# Reading the Interface Between a Minibinder and an SH2 Domain

The binder covers a surface of strands and connecting loops, bordered by a helix, on an SH2 domain-containing protein from Rotaria. All structures and binding effects here are computed estimates that experiments would have to confirm.

Target sequence: MVMEGFNIDYLGNWNAMNSHDVYKEKWFHGKISRDEAELLLHHSGDFLVRESAKIPGQFILSGRYKDQYKHLLLVDPEGIIRTKDYEFDSIQHLISYHKSGNIPIVSADSELLLQTPVLRSK

Starting binder, 69 residues: MPRRLLSEEEREEIRRRFKGLEPWELYLIIRALRRIARRAEDREVREIIRQIIRVLIDIYLGNQFLNKE

Predicted starting complex, target first:
């Protein structure tokens, strides 16, 4: 008898079922590593989204701002796309809100401004 | 009957014990606690676990940037 540990699917990977299809977005780069993402982030305001290798259905926003690289988990433990003060309908909505409004994403002493999406080549 | 609420002292103890965890660690702990709460038969236990989860989510939302992947 094999006991599966806690099946990752039971962790409620809400995004796969309820979000807009992130995989179609040109700023989505698949499962590239942190180091690979940082090589693509050339200028302050550059950003991209990548898929977590650790947790299916989790996505990471990677950006460069004021010569610092920042990486942010996009899906909270309840499956909600939100920051401390705002809840969004999707990852695309979160990105559009902050980019179009020139509104930084702020957490503790860190911030990230979304200006230029790094587009996947193909 | 009034609901059992965590005291501010109990909430602060939770914050102290869980501050400094990586966002990944908090994510997984919160997910596990949600599963336990859904399966708990005792209403008071379920409610207390949900209050603990709320404290942990507040910690998570206050520290969403990764230090280490």
């Amino acid at each position: 008898m094999v006991m599966e540990g806690f099946n990752i699917d039971y962790l409620g990977n809400w995004n796969a079922m309820n979000s807009h299809d992130v995989y179609k977005e040109k700023w989505f780069h698949g499962k590239i590593s942190r180091d690979e993402a940082e090589l693509l982030l050339h200028h302050s305001g550059d950003f991209l989204v990548r898929e977590s290798a650790k947790i299916p259905g989790q996505f990471i926003l990677s950006g460069r701002y004021k010569d610092q690289y920042k990486h942010l988990l996009l899906v909270d433990p309840e499956g909600i796309i939100r920051t401390k003060d705002y809840e969004f309908d999707s990852i695309q909505h979160l990105i559009s809100y902050h980019k179009s409004g020139n509104i930084p994403i702020v957490s503790a002493d860190s911030e990230l401004l979304l200006q230029t999406p790094v587009l996947r080549s193909k | 009957m009034p609901r059992r609420l965590l005291s501010e002292e109990e909430r602060e103890e939770i914050r102290r014990r869980f501050k400094g965890l990586e966002p990944w660690e908090l994510y997984l702990i919160i997910r596990a606690l949600r599963r336990i709460a859904r399966r708990a038969e005792d209403r008071e236990v379920r409610e207390i676990i949900r209050q603990i989860i709320r404290v942990l989510i507040d910690i998570y939302l206050g520290n969403q940037f990764l230090n280490k992947e």

The binder's second and third helices meet the target around I55, L73 and the D76-P77-E78 loop. Its tail, a loop from position 64 onward, runs past target L72 and S107 toward R50. Mutations always refer to the binder, and both chains have an R34.

## Design 1

Q: After R31->Y, R34->K and Q64->Y, is the binder predicted to attach better than before?

A: No, it is predicted to attach less well, so the start remains the running best. In the second helix, Y31 loses target P77, and K34 loses arginine's hydrogen bond to that proline's backbone. In the tail, Y64 gains packing against target T83, I105 and S107 but drops a hydrogen bond to R82. The losses may outweigh the added packing.

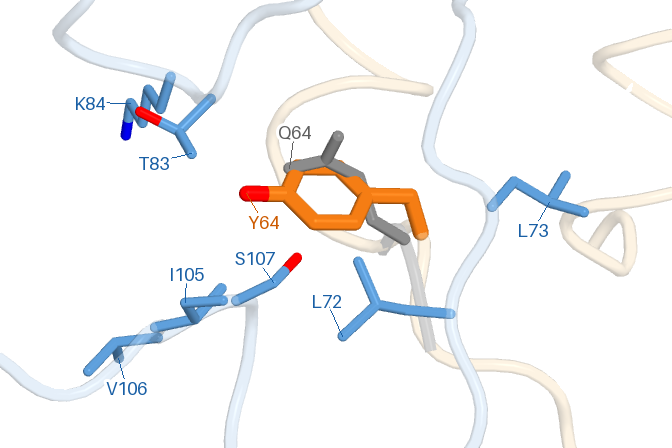
Q64->Y near target L72, T83, I105 and S107, with the old side chain gray, the new one orange and target residues blue. Dashes in these pictures mark polar contacts in a single prediction; only those that persist from model to model count as bonds in the text.

## Design 2

Q: Consider I57->L with G62->K. Does the pair raise, lower or preserve binding?

A: It roughly preserves predicted binding and is not carried forward. In the third helix, L57 adds target P77 to its contact with E78, while K62 reaches target K84 and A108. Binder Y60, however, loses its hydrogen bond to target V75. More contacts need not make a better design.

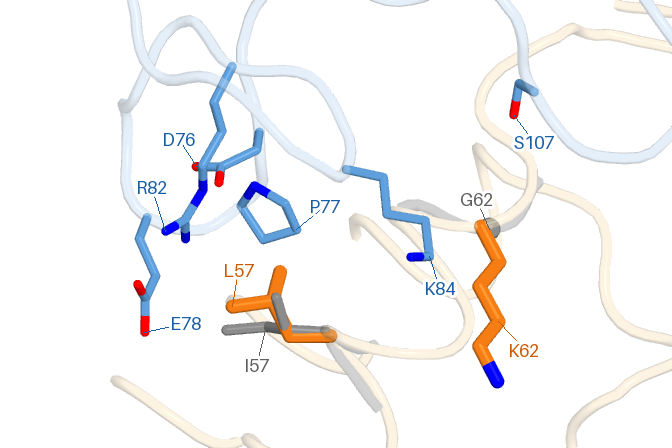
I57->L and G62->K beside target P77, E78, K84 and S107.

## Design 3

Q: Do Y60->F, Q64->L and K68->N compromise binding relative to the running best?

A: No, predicted binding improves, and all three are kept. F60, in the third helix, gives up tyrosine's hydrogen bond to target V75 but still rests against L73, D76 and P77. L64 trades a hydrogen bond to target R82 for packing on T83, and position 68 stays peripheral. Nonpolar side chains may suit 60 and 64 because burying polar groups means stripping away water, though no mutation is tested alone.

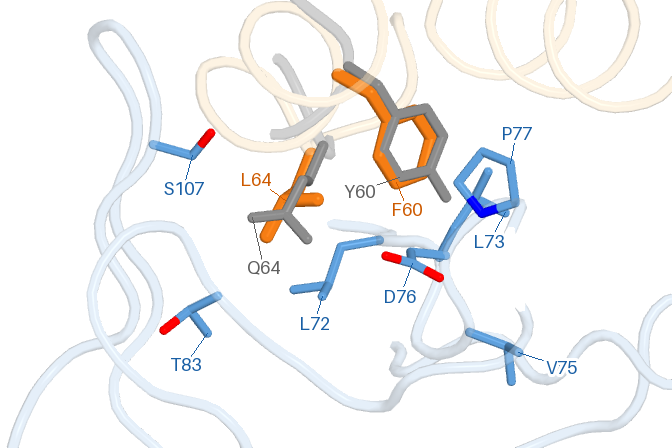
Q64->L and Y60->F with target L72, L73, V75, P77 and T83.

## Design 4

Q: Are F60->L, L61->K and L64->I tolerated without loss of affinity?

A: No, predicted affinity falls sharply, and the set is dropped. Previously, F60 covered target L73, D76 and P77, L61 lay against target R82 and K84, and L64 met target L72 and T83. The variant cannot be placed reliably, so a lost ring and repulsion between K61 and its positive neighbours are only possible causes.

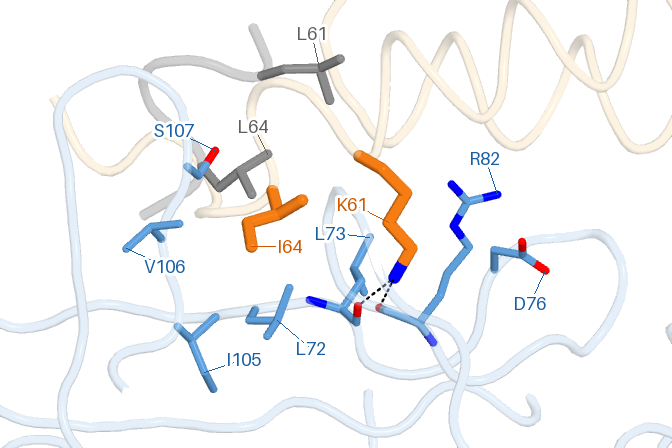
L64->I and L61->K near target L72, L73, R82 and S107.

## Design 5

Q: How would you characterise the effect of Y27->W, R31->Q and R34->K on binding?

A: Unfavourable: modelled binding suffers, and design 3 stands. Along the second helix, W27 loses target L73, Q31 swaps packing on target P77 for a hydrogen bond to its backbone, and K34 loses target E78. Thinner packing here may cost more than the tail's new contacts return.

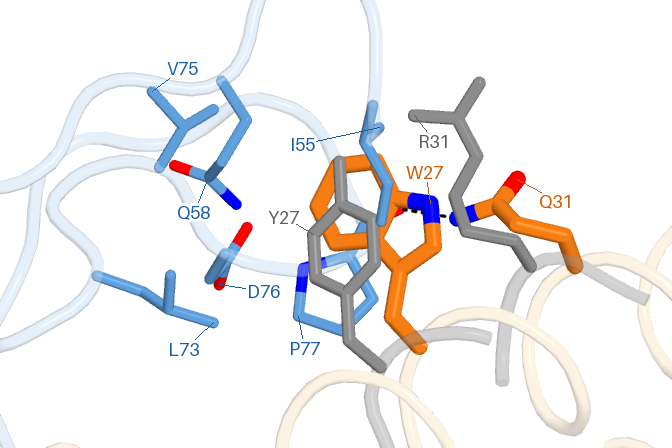
Y27->W and R31->Q facing target I55, L73, D76 and P77.

## Design 6

Q: Does the binder attach better after L61->H, N63->P and F65->A?

A: No, it is expected to attach far less well, and nothing is kept. No dependable bound structure emerges. Alanine removes the ring that sat among target K70, L72, S107 and S110 to L112. Proline may also distort the end of the third helix, where N63 hydrogen-bonded to target S107, and histidine replaces the leucine beside target R82. Any of these could contribute.

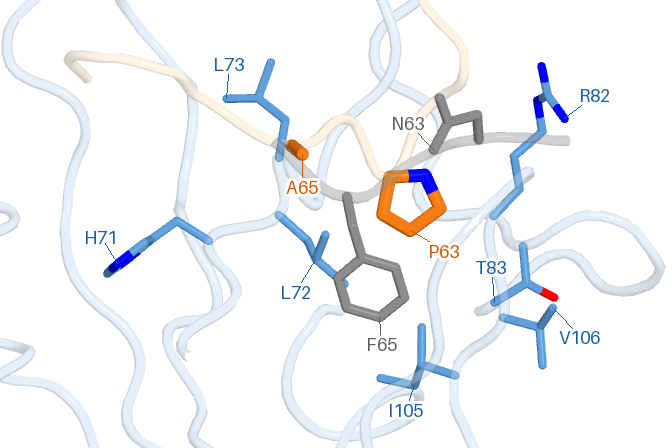
F65->A and N63->P near target L72, L73, I105 and V106.

## Design 7

Q: Consider Y27->P with G62->Y. Is binding raised, lowered or preserved?

A: Predicted binding is greatly lowered, so the running best holds. Y27 had spanned target I55, L73, D76 and P77, while the G62 backbone bonded to target S107 and A108. The new arrangement is uncertain, but proline could disrupt the second helix, and tyrosine could crowd a close backbone approach.

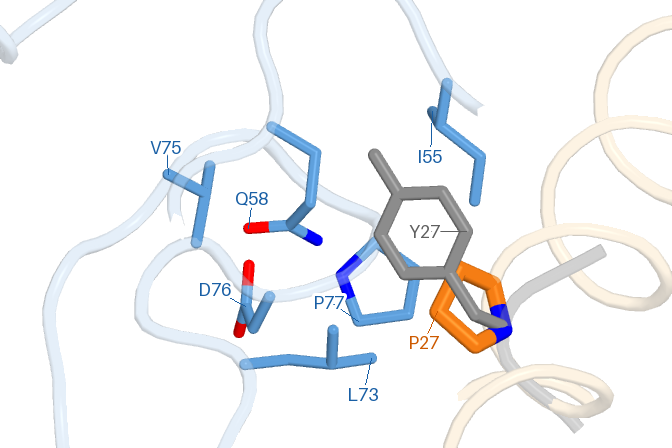
Y27->P, laid onto the earlier design's pose, near target I55, L73, D76 and P77.

## Design 8

Q: Do W24->T and N67->V compromise binding relative to the running best?

A: No, they bring a large predicted improvement, and both carry forward. In the second helix, W24 touched target K54, I55, Q58, I60 and L73, whereas T24 keeps only I55. In the tail, V67 retains the backbone hydrogen bond to target R34 and adds packing on H71, L72 and L73. Valine plausibly suits this partly nonpolar strand, and removing tryptophan may make room for the tail, but their contributions cannot be separated.

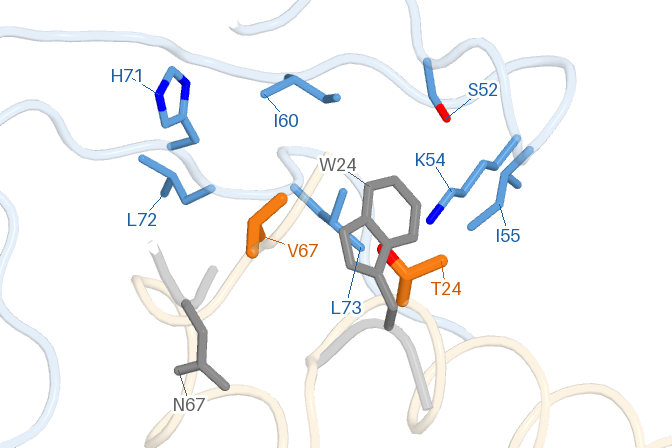
W24->T and N67->V with target I55, I60, H71, L72 and L73.

## Design 9

Q: Can the binder take L64->Q, V67->D and N68->K without losing affinity?

A: No, computed affinity is lost, and design 8 stays. D67 gives up valine's packing on target H71, L72 and L73, and K68 loses a backbone hydrogen bond to target R34. Q64 gains hydrogen bonds and binder L66 takes up some strand contacts, apparently without compensating. A charged group may be ill suited to position 67.

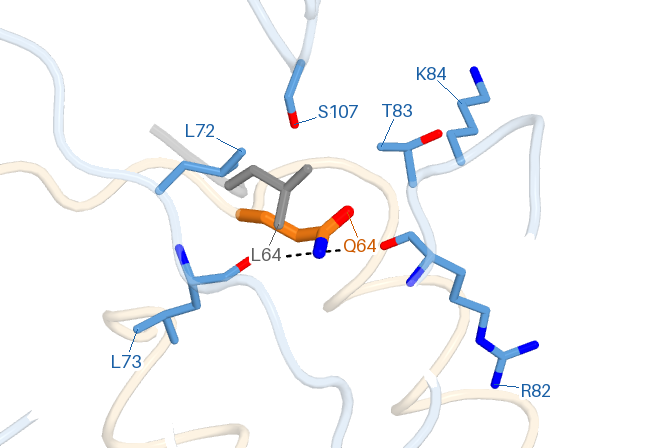
L64->Q among target L72, L73, R82 and S107.

## Design 10

Q: What effect do I57->L, F65->N and E69->D have on binding?

A: A strongly unfavourable one in the prediction, so they are discarded. There is no trustworthy pose to inspect. Polar asparagine probably cannot replace the F65 ring against target L72, I105 and L112, and aspartate may be too short to copy E69's hydrogen bonds to target S52, A53 and K54. I57->L, part of a neutral pair earlier, is a weaker suspect.

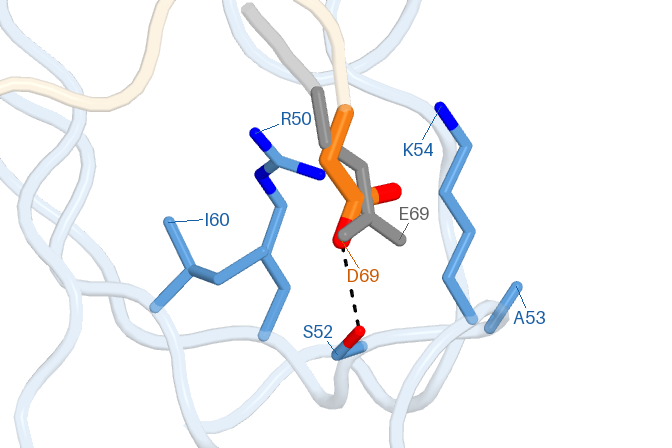
E69->D beside target R50, S52, A53, K54 and I60.

## Design 11

Q: With I57->L, F60->Y and L64->Q, does the binder attach better than before?

A: No, it is predicted to attach much less well, and design 8 remains. L57 adds target P77, Y60 regains its hydrogen bond to target V75, and Q64 bonds to target L73 and R82 but leaves S107. Binder D58 and L61 also lose contacts. These shifts hardly explain so large a drop, although the result echoes design 3 in favouring F60 and L64 together.

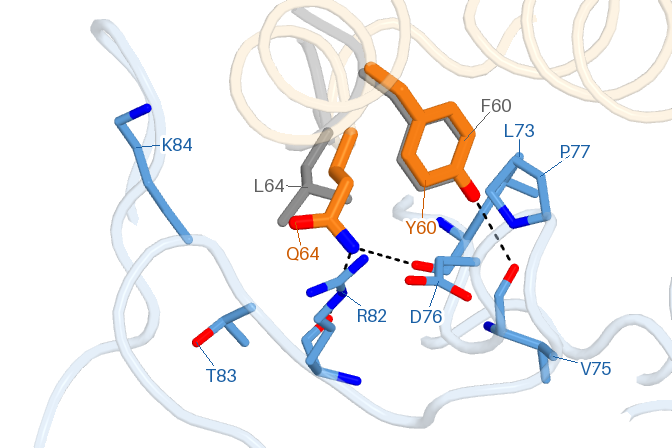
L64->Q and F60->Y with target L73, V75, P77 and R82.

## Design 12

Q: Consider R11->L, P23->A and I57->M. Do they raise, lower or preserve binding?

A: They raise predicted binding and form the new running best. A23 settles against target L73, which proline only grazed, and M57 shifts from target E78 to P77, a plausible partner for a flexible nonpolar chain. Binder L64 gains a backbone hydrogen bond with target L73. Position 11, in the first helix, has no lasting target contact before or after, so any contribution is probably indirect.

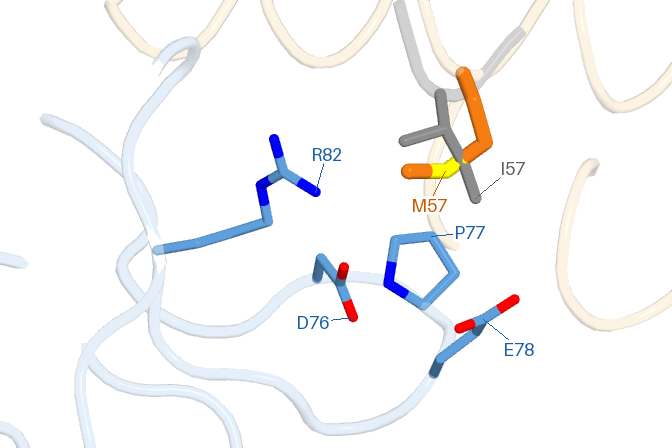
I57->M beside target D76, P77, E78 and R82.

## Design 13

Q: Is binding compromised by A23->M, V67->Y and N68->Q?

A: Yes, predicted binding is severely compromised, and none is retained. M23 only brushes target L73, while Y67 loses both the packing on target H71, L72 and L73 and the backbone hydrogen bond to target R34. Position 68 remains marginal. The larger side chains probably fail to fit where alanine and valine did.

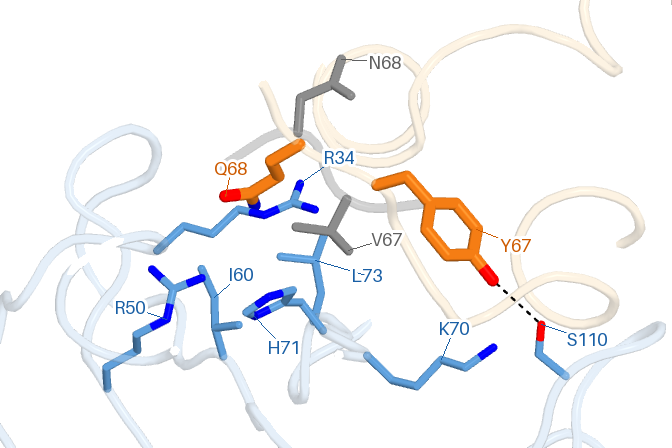
V67->Y and N68->Q near target R34, H71 and L73.

## Design 14

Q: Are R34->V, F65->Y and E69->K tolerated without loss of affinity?

A: No, modelled affinity drops steeply, leaving design 12 in place. The binder shifts on the target. V34 lets go of target P77 and E78, Y65 keeps only target L72 and S107, and K69 loses its hold around target S52. Lysine may be repelled by target R50 and K54, and tyrosine's hydroxyl may fit poorly where phenylalanine sat.

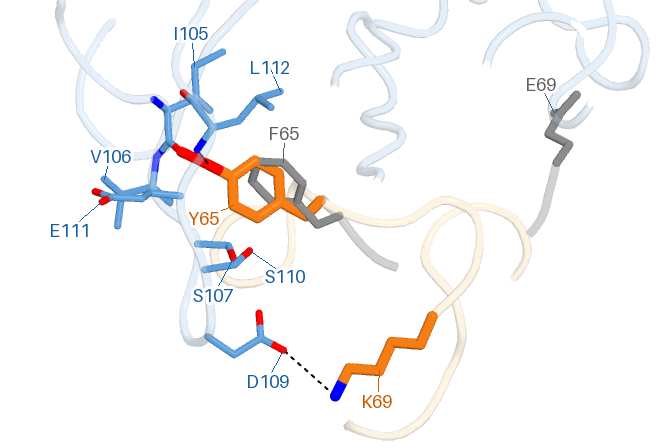
F65->Y and E69->K, shown with target I105, S107, S110, E111 and L112.

## Design 15

Q: How is binding affected by M57->Y, L61->P and E69->S?

A: Very unfavourably: predicted binding suffers greatly, and the set is rejected. The binder's placement is unresolved. Proline could deform the third helix where L61 met target R82, K84 and S107. Serine lacks glutamate's reach and charge near target S52 and K54, and tyrosine may be bulky for methionine's place on target P77.

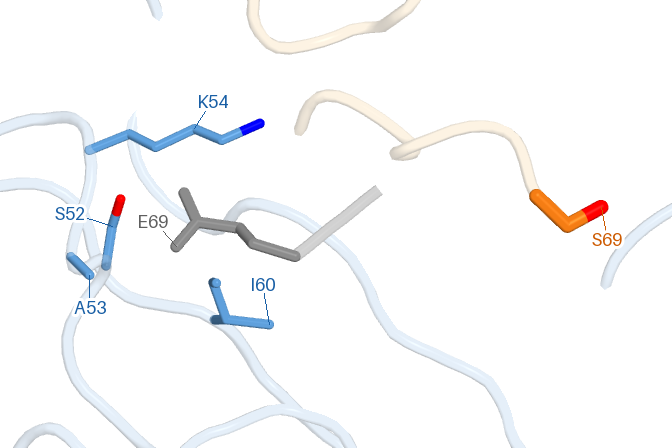
E69->S, laid onto the earlier design's pose, beside target S52, A53, K54 and I60.

## Design 16

Q: After R34->K and F60->M, does the binder hold the target better?

A: No, it is expected to hold less well, so neither is adopted. K34 forms a salt bridge with target E78 but loses the hydrogen bond to P77, as does binder R31. M60 keeps target D76 and P77 but no longer reaches L73. A salt bridge, possibly weakened by surrounding water, seems insufficient compensation.

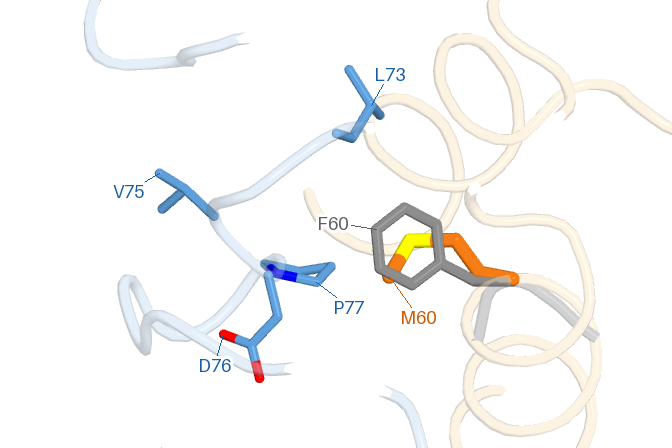
F60->M against target L73, V75, D76 and P77.

## Design 17

Q: Consider Y27->L, L28->E and F65->L. Does binding rise, fall or stay level?

A: Predicted binding falls a long way, and the running best is unchanged. No reliable complex is available to show why. Leucines replace the rings that lay on target I55, D76 and P77 and among target L72, I105 and L112, while E28 brings charge to a position that touched target I55. Poorer nonpolar packing is a reasonable guess.

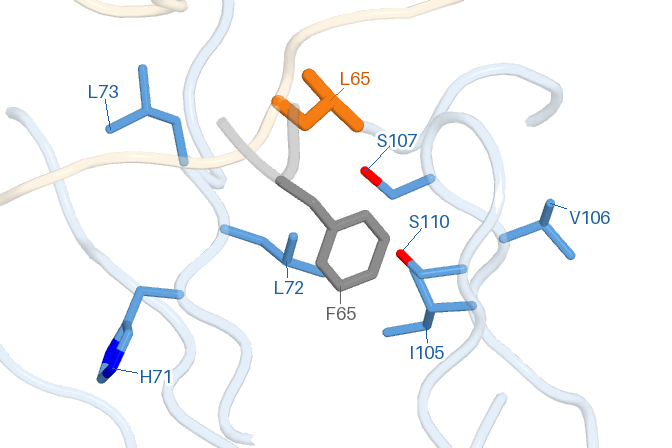
F65->L near target L72, I105, S107 and S110.

## Design 18

Q: Do F60->L and F65->M compromise binding relative to the running best?

A: Yes, they compromise computed binding and are not kept. L60 retains only target P77. M65 leaves phenylalanine's site around target L72, I105 and L112 and meets L73 and D76 instead. Both replacements are hydrophobic, which suggests that ring shape matters at one or both positions.

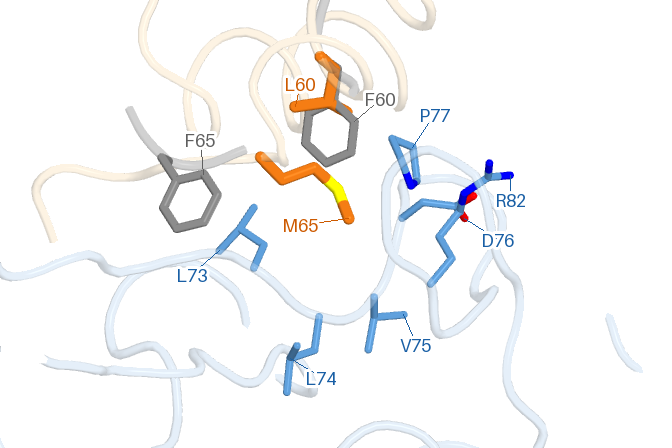
F65->M and F60->L, with the old binder laid onto the new pose, near target L73, D76 and P77.

## What this target wants

The overall best is design 12, predicted to bind far better than the start, with a confidently modelled interface. It carries R11->L, P23->A, W24->T, I57->M, Y60->F, Q64->L, N67->V and K68->N.

Final binder: MPRRLLSEEELEEIRRRFKGLEATELYLIIRALRRIARRAEDREVREIIRQIIRVLMDIFLGNLFLVNE

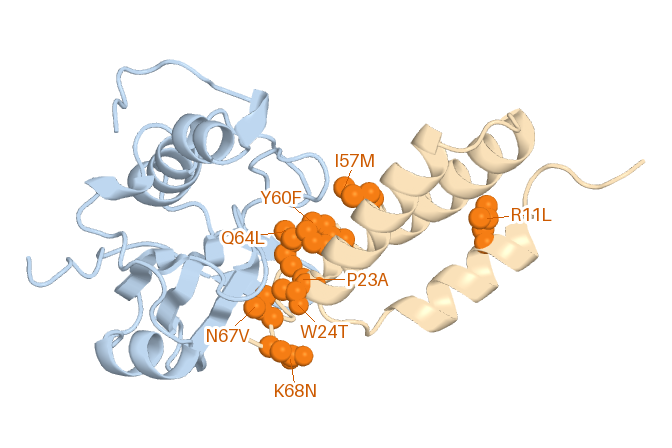
The whole final complex, with the target pale blue, the binder pale orange and side chains that differ from the start as orange spheres.

Because mutations come in groups, preferences at single positions are inferences. In the helices, the predictions favour aromatic Y27 and F60 against target D76 and P77, supported by nonpolar M57, with arginines at binder 31 and 34 bonding to the backbone of target P77. They favour small residues at 23 and 24 near target L73, and leucines at 28 and 61 against target I55 and R82 respectively.

In the tail, the predictions favour leucine at 64, phenylalanine at 65 among target L72, I105 and L112, compact valine at 67 on the target's H71 to L73 strand, and glutamate at 69 beside target R50, S52 and K54.

They disfavour replacing F65, putting proline at helical positions 27, 61 or 63, adding bulk or charge at 67, and shortening E69 or reversing its charge. Overall, well-fitted nonpolar packing tends to fare better in these models than extra side-chain hydrogen bonds.